# Side-chain requirements for a nanobody against a cellobiose-specific IIA component

The target is the cellobiose-specific IIA component of a sugar-importing phosphotransferase system from Entomoplasmatales. The site is a helical surface on which charged and polar side chains lie among leucines and isoleucines.

Target sequence: MNEKIINVSMELIATAGTAKSMALSAITIAQKKNKKKALEMLSEAKLELNKVHNIHGDLIAQEAGGEKLDISLLFVHSQDHLTSAIIIIDLAEHLINLYTN

Starting nanobody: QVQLQESGGGLVQPGGSLRLSCAASGFLIKAYNMGWFRQAPGKEREFVAASRGGDGRTNYADSVKGRFTISTDNAKNTVYLQMNSLNSGDTAVYYCAAQKVYMFSVVGPSQYQYWGQGTQVTVSS

Computed backbone of the complex, before any changes:
């Protein structure tokens, strides 16, 4: 098993989890009618998730350059966490606007 | 609610300069990739320039490299396009657009969630 792919997968899972937690917190802040703080927290969630996207882009560049990547169930699982974080952040933006409208 | 408002368009002679501004409200541009697109009559909307959120990395269409500069001011929540050495091929409606910072490609207009109404730039002698 490629230790680099395991470490990348664990980092993707952890970072996506942090971004999700921040987005959910932003919704709670919006429920308390603090739009400015809610948007700042959501922005931090997006920037946190962007760190993971850069790692993902590096892997795509390596594969495009001819390096074969060893795809594992753990790596596939990490993509589920990334996708769920994106969805939660997208919905949180709409919920913030709804609660603070 | 969410708005992008362009300004700074107008009529300019070949070789001249213009600076476009795009003020954003309803979201913080620091967490978005901000882009400029343009559309000439009868043509498809085309990519001009983008600035990534986070690291500020920029991308330019080949036709504008060295002539146009994109920049951002997070405190004013505004993105700019400085256009120098304008020629007749630059005549178009210029649109400001925003996509989430984690989007992979900045050049595809279908990848942008928010759009301004556009500002006309006309280069004529």
């Amino acid at each position: 098993m490629n230790e680099k792919i395991i470490n990348v997968s664990m980092e993707l899972i952890a970072t996506a989890g942090t971004a999700k937690s921040m987005a959910l917190s932003a919704i709670t802040i919006a429920q308390k009618k603090n739009k400015k703080k809610a948007l700042e927290m959501l922005s931090e969630a997006k920037l946190e998730l962007n760190k993971v996207h850069n790692i993902h882009g590096d892997l795509i560049a390596q594969e495009a350059g001819g390096e074969k990547l060893d795809i594992s169930l753990l790596f596939v699982h990490s993509q589920d966490h990334l996708t769920s974080a994106i969805i939660i952040i997208d919905l949180a933006e709409h919920l913030i606007n709804l609660y603070t409208n | 609610q969410v708005q992008l408002q362009e300004s700074g368009g107008g009529l300019v002679q070949p070789g001249g300069s213009l600076r476009l501004s795009c003020a954003a409200s309803g979201f913080l541009i620091k967490a978005y990739n901000m882009g400029w697109f343009r559309q000439a009559p009868g043509k498809e909307r085309e990519f001009v320039a983008a600035s990534r959120g986070g690291d500020g990395r920029t991308n330019y269409a080949d036709s504008v490299k060295g002539r146009f500069t994109i920049s951002t001011d997070n405190a004013k929540n505004t993105v700019y396009l400085q256009m120098n050495s304008l020629n007749s091929g630059d005549t178009a409606v210029y649109y400001c657009a925003a996509q989430k910072v984690y989007m992979f490609s900045v050049v595809g207009p279908s990848q942008y969630q928010y759009w301004g109404q556009g500002t006309q730039v006309t280069v004529s002698s």

Numbering runs sequentially along each chain and follows no antibody scheme. The nanobody contacts the site through its CDR1 and CDR3 loops. Each trial mutates the working design, the best so far, and is compared with it. All structures and binding effects are computed and would need testing by experiment.

## Trial 1: V101Y

The nanobody's V101, in CDR3, packs against target K46 and N50. With tyrosine here, predicted affinity falls, and V101 is kept. The variant cannot be placed reliably, perhaps because the ring is too large for the space.

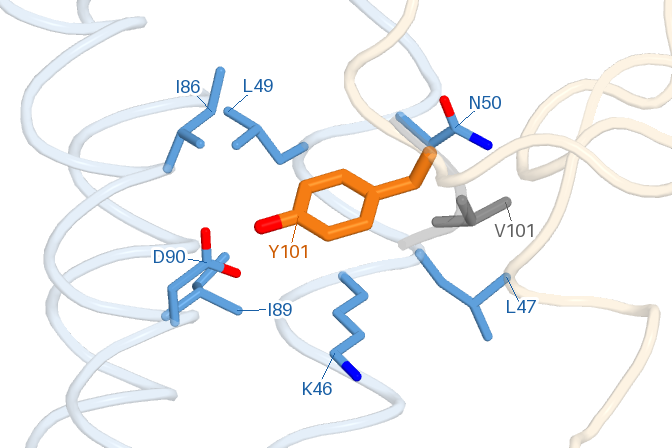
V101Y near target K46 and N50, with the old side chain gray, the new one orange and target residues blue. Here and below, any dashes link polar atoms that lie close in one sampled model; some don't hold up in repeat predictions, and the text doesn't count them.

## Trial 2: F104R

F104, also in CDR3, rests on target H53. Arginine is expected to enhance affinity and enters the working design. It packs against target G57, while the nanobody's K30 gains contact with target S43. A long, positive side chain may suit this polar area near the acidic D58.

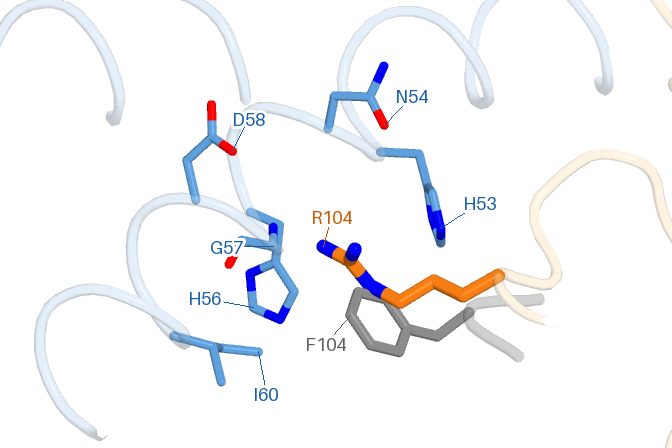
F104R beside target H53, G57 and D58.

## Trial 3: Y32W and G54T

Y32, in CDR1, packs on target K46 and hydrogen-bonds to K46 and E93; G54, in CDR2, grazes target L47. Predicted affinity falls sharply, and the pair is discarded. No dependable binding arrangement emerges. Lost hydrogen bonds or crowding at the former glycine could be responsible, but this trial cannot separate them.

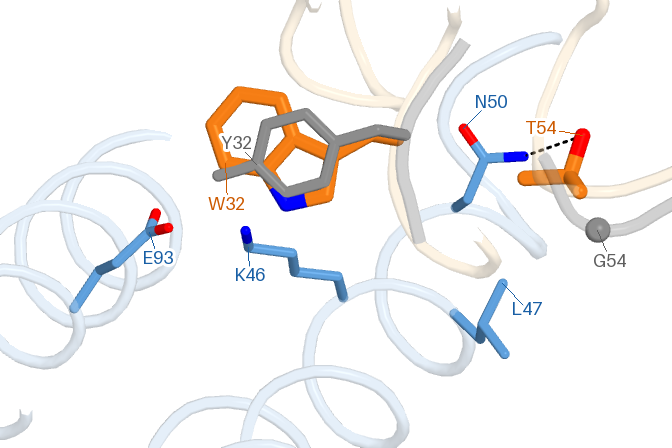
Y32W and G54T with target K46, L47, N50 and E93.

## Trial 4: L28Q and Y102F

L28, in CDR1, lies against target L39, E40 and S43. Y102, in CDR3, packs on target L49 and H53, with a backbone hydrogen bond to H53 and another bond to D90. Together the mutations are expected to reduce affinity greatly, so neither is kept. The modelled complex becomes uncertain. Glutamine makes a greasy contact polar and phenylalanine removes a hydroxyl; either could matter.

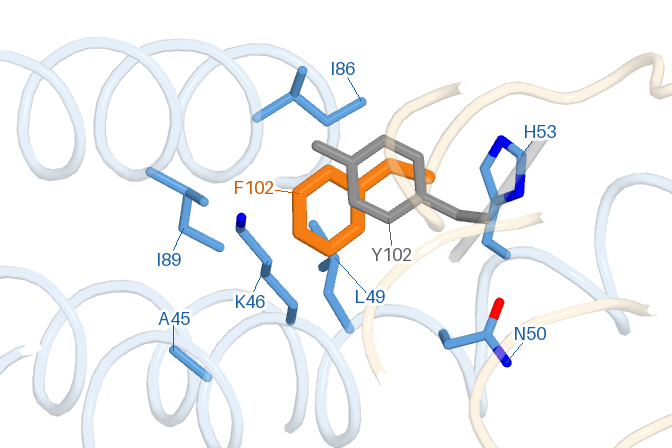
Y102F among target K46, L49, H53 and I86.

## Trial 5: Y102W

Here Y102 changes alone, putting at stake its packing on target L49 and H53 and its bonds to H53 and D90. Predicted affinity rises, and W102 is adopted. The hydrogen bonds disappear, but the larger ring packs against target K46, L49, H53, I86 and I89. Broader coverage of this largely nonpolar patch apparently outweighs the loss.

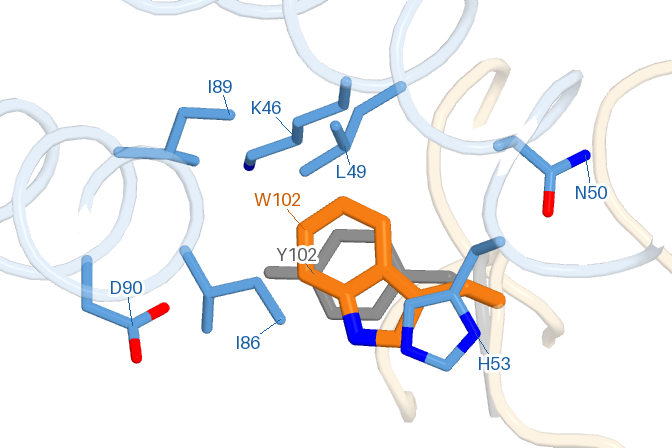
Y102W among target K46, L49, H53, I86 and I89.

## Trial 6: Y32W

Tryptophan alone now replaces Y32, the partner of target K46 and E93. Predicted affinity is essentially unchanged, so tyrosine stays. W32 packs on E93 without the former hydrogen bonds, and the nanobody's Y114 also loses its bond to E93. Ring packing may compensate. This tolerance casts suspicion on G54T in trial 3, although the working design has since changed.

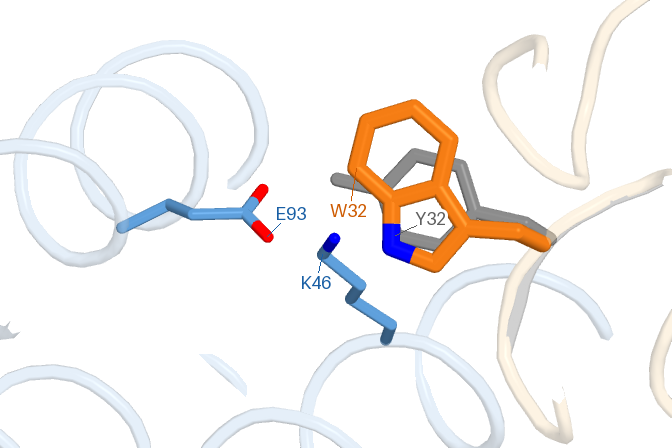
Y32W beside target K46 and E93.

## Trial 7: Y32L

Leucine takes the place of Y32, whose contacts remain target K46 and E93. A steep fall in predicted affinity rules it out. The nanobody's position is no longer well defined. Since tryptophan is tolerated without the hydrogen bonds, the missing feature is probably a broad aromatic face.

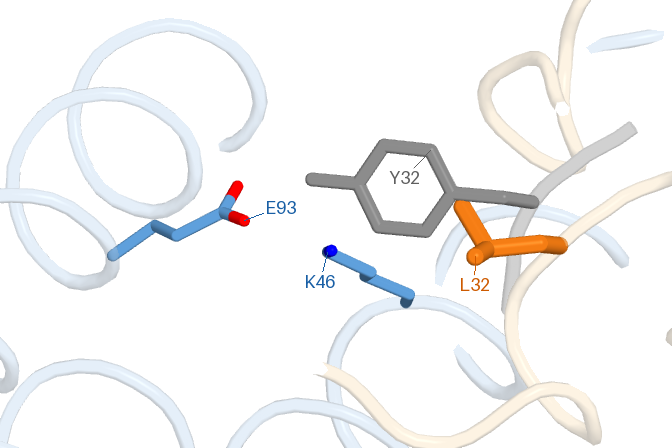
Y32L beside target K46 and E93.

## Trial 8: V101S

V101, now packing on target N50, becomes serine. This is expected to reduce affinity severely, and valine remains. No credible complex is obtained; a smaller, polar side chain plausibly leaves the contact underfilled.

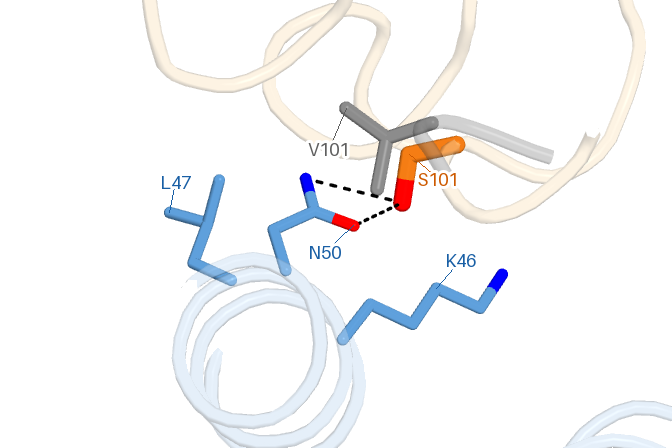
V101S near target K46, L47 and N50.

## Trial 9: V101T

Threonine preserves the branched shape with which V101 meets target N50, exchanging a methyl for a hydroxyl. Predicted affinity falls steeply, and the mutation is dropped. The binding mode is again unresolved. With size nearly constant, the result suggests that this position needs nonpolar character.

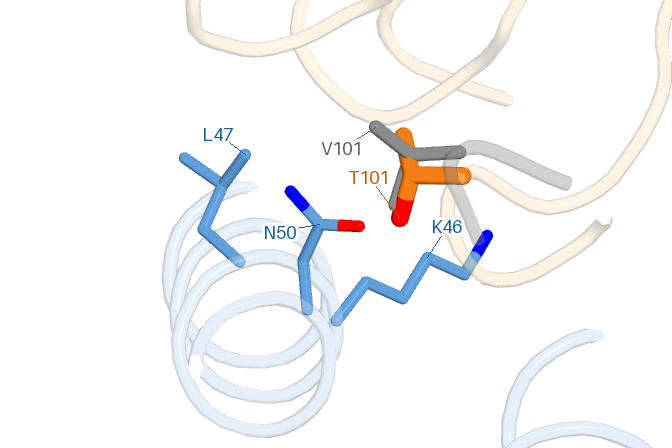
V101T near target K46, L47 and N50.

## Trial 10: R104L

In the working design, R104 only brushes target N54, G57 and D58. With leucine, predicted affinity falls, so arginine is retained. L104 makes no persistent contact with the target. As phenylalanine also fares worse than arginine, reach and positive charge seem more useful here than hydrophobicity.

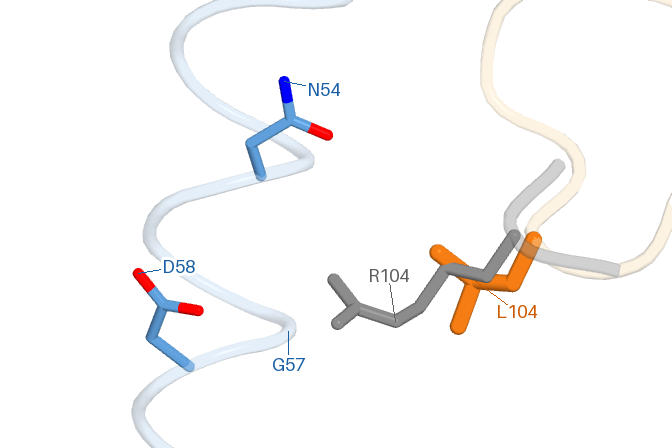
R104L near target N54, G57 and D58.

## Trial 11: V101K

Lysine replaces V101 at its contact with target N50. The expected result is a large reduction in affinity, and valine again stays. The model settles on no trustworthy arrangement. A positive charge near target K46 may be unfavorable, and every replacement tried so far is consistent with a snug, nonpolar niche.

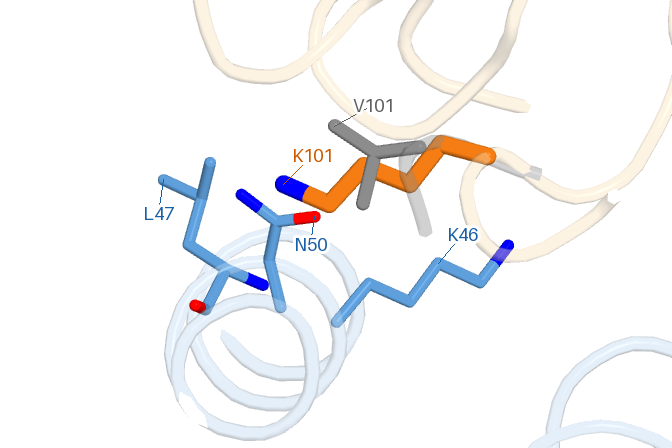
V101K near target K46, L47 and N50.

## Trial 12: A31D

A31, in CDR1, sits against target S43, K46 and L47. Aspartate is expected to reduce affinity sharply and is rejected. The complex cannot be modelled with assurance. Despite the nearby lysine, a carboxylate probably costs too much to bury where a methyl group fits.

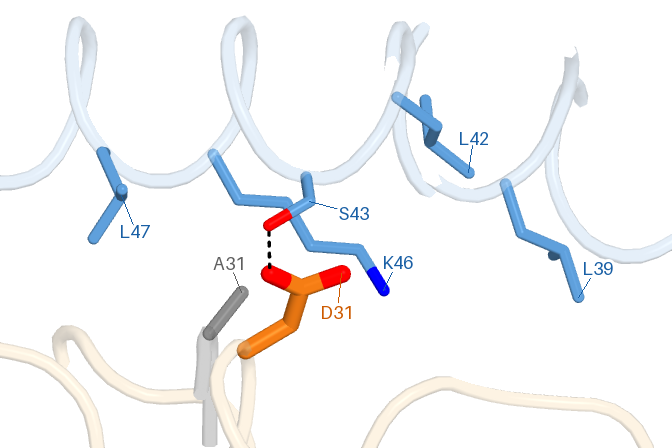
A31D near target S43, K46 and L47.

## Trial 13: K30Y

K30, in CDR1, packs on target S43 and forms a salt bridge with E44. Predicted affinity falls a long way with tyrosine, leaving K30 in place. The variant's placement is doubtful. Losing a positive charge beside the acidic E40 and E44 is a likely cause, though ring bulk may contribute.

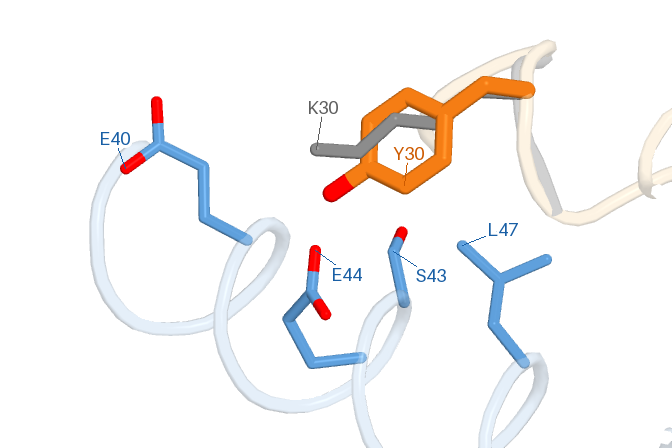
K30Y, laid onto the earlier design's pose, near target E40, S43 and E44.

## Trial 14: Y114K

Y114, in CDR3, hydrogen-bonds to target E93. On substitution with lysine, predicted affinity rises, and K114 joins the working design. It forms a salt bridge with the same glutamate, so the gain probably comes from replacing a neutral partner with an oppositely charged one.

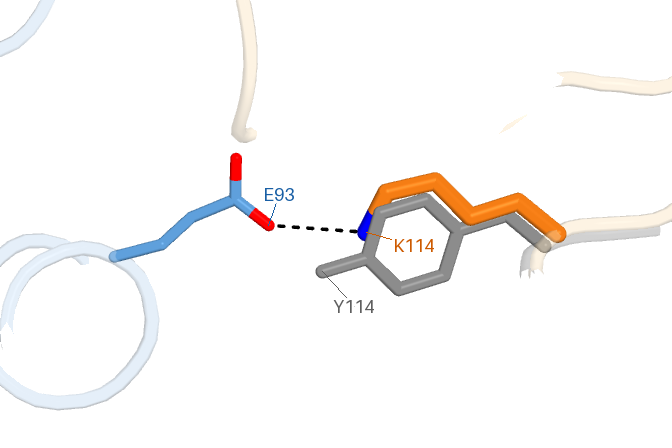
Y114K beside target E93.

## Trial 15: F27P

F27, in CDR1, makes only glancing contact with target L39 and E93. Proline is expected to reduce affinity greatly and is not carried forward. No convincing complex results. Such light contacts do not explain the loss; proline may distort the loop, or the ring may have supported it.

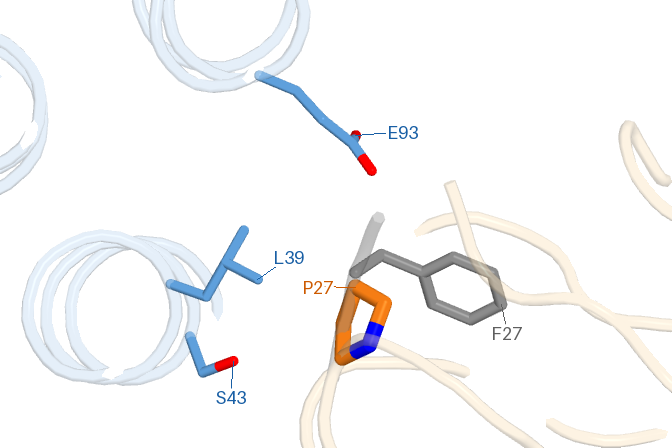
F27P near target L39, S43 and E93.

## Trial 16: Y32W and K100D

Y32 packs on target K46 and bonds to K46 and E93, while K100, in CDR3, forms a salt bridge with target D90. Predicted affinity rises, and both mutations are kept. W32 packs on K46, and D100 forms a salt bridge with that same lysine. The earlier neutrality of Y32W hints that the charge reversal matters, but K100D is never tested alone and K114 is now present, so the gain belongs to the pair.

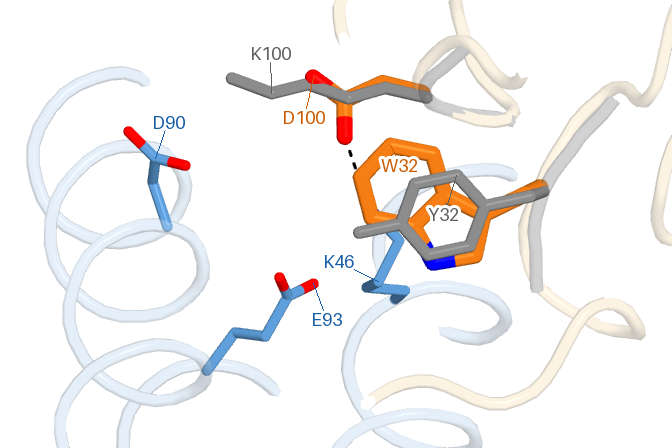
Y32W and K100D with target K46, D90 and E93.

## The resulting design

The best design carries Y32W, K100D, Y102W, F104R and Y114K. Its predicted affinity is far above that of the start, and its interface is modelled with confidence.

Final sequence: QVQLQESGGGLVQPGGSLRLSCAASGFLIKAWNMGWFRQAPGKEREFVAASRGGDGRTNYADSVKGRFTISTDNAKNTVYLQMNSLNSGDTAVYYCAAQDVWMRSVVGPSQYQKWGQGTQVTVSS

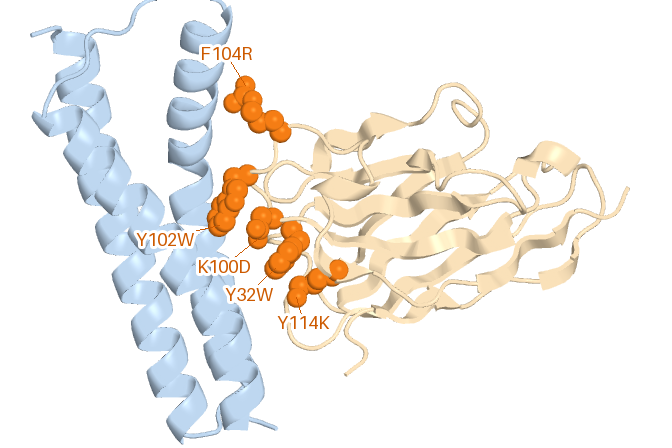
The final complex, with the target pale blue, the nanobody pale orange and side chains that differ from the start as orange spheres.

## What the target wants from a binder

The predictions favor close packing flanked by complementary charges. Nanobody position 102 suits tryptophan, covering target K46, L49, H53, I86 and I89. Position 101 prefers valine against target N50, position 31 a small nonpolar side chain, and position 32 an aromatic ring beside target K46. L28 packs on target L39, E40 and S43, though it is never varied alone, and the G26 backbone bonds to target N97.

Around this packing, positive side chains are favored opposite the target's acids: in the final model, K30 pairs with E40, R104 with D58 and K114 with E93. D100 pairs with target K46, but is supported only alongside W32.

The predictions argue against polar or bulky replacements at nanobody position 101, aspartate at 31, leucine at 32, proline at 27, and exchanging the positive charge at 30 or 104 for a largely hydrophobic side chain.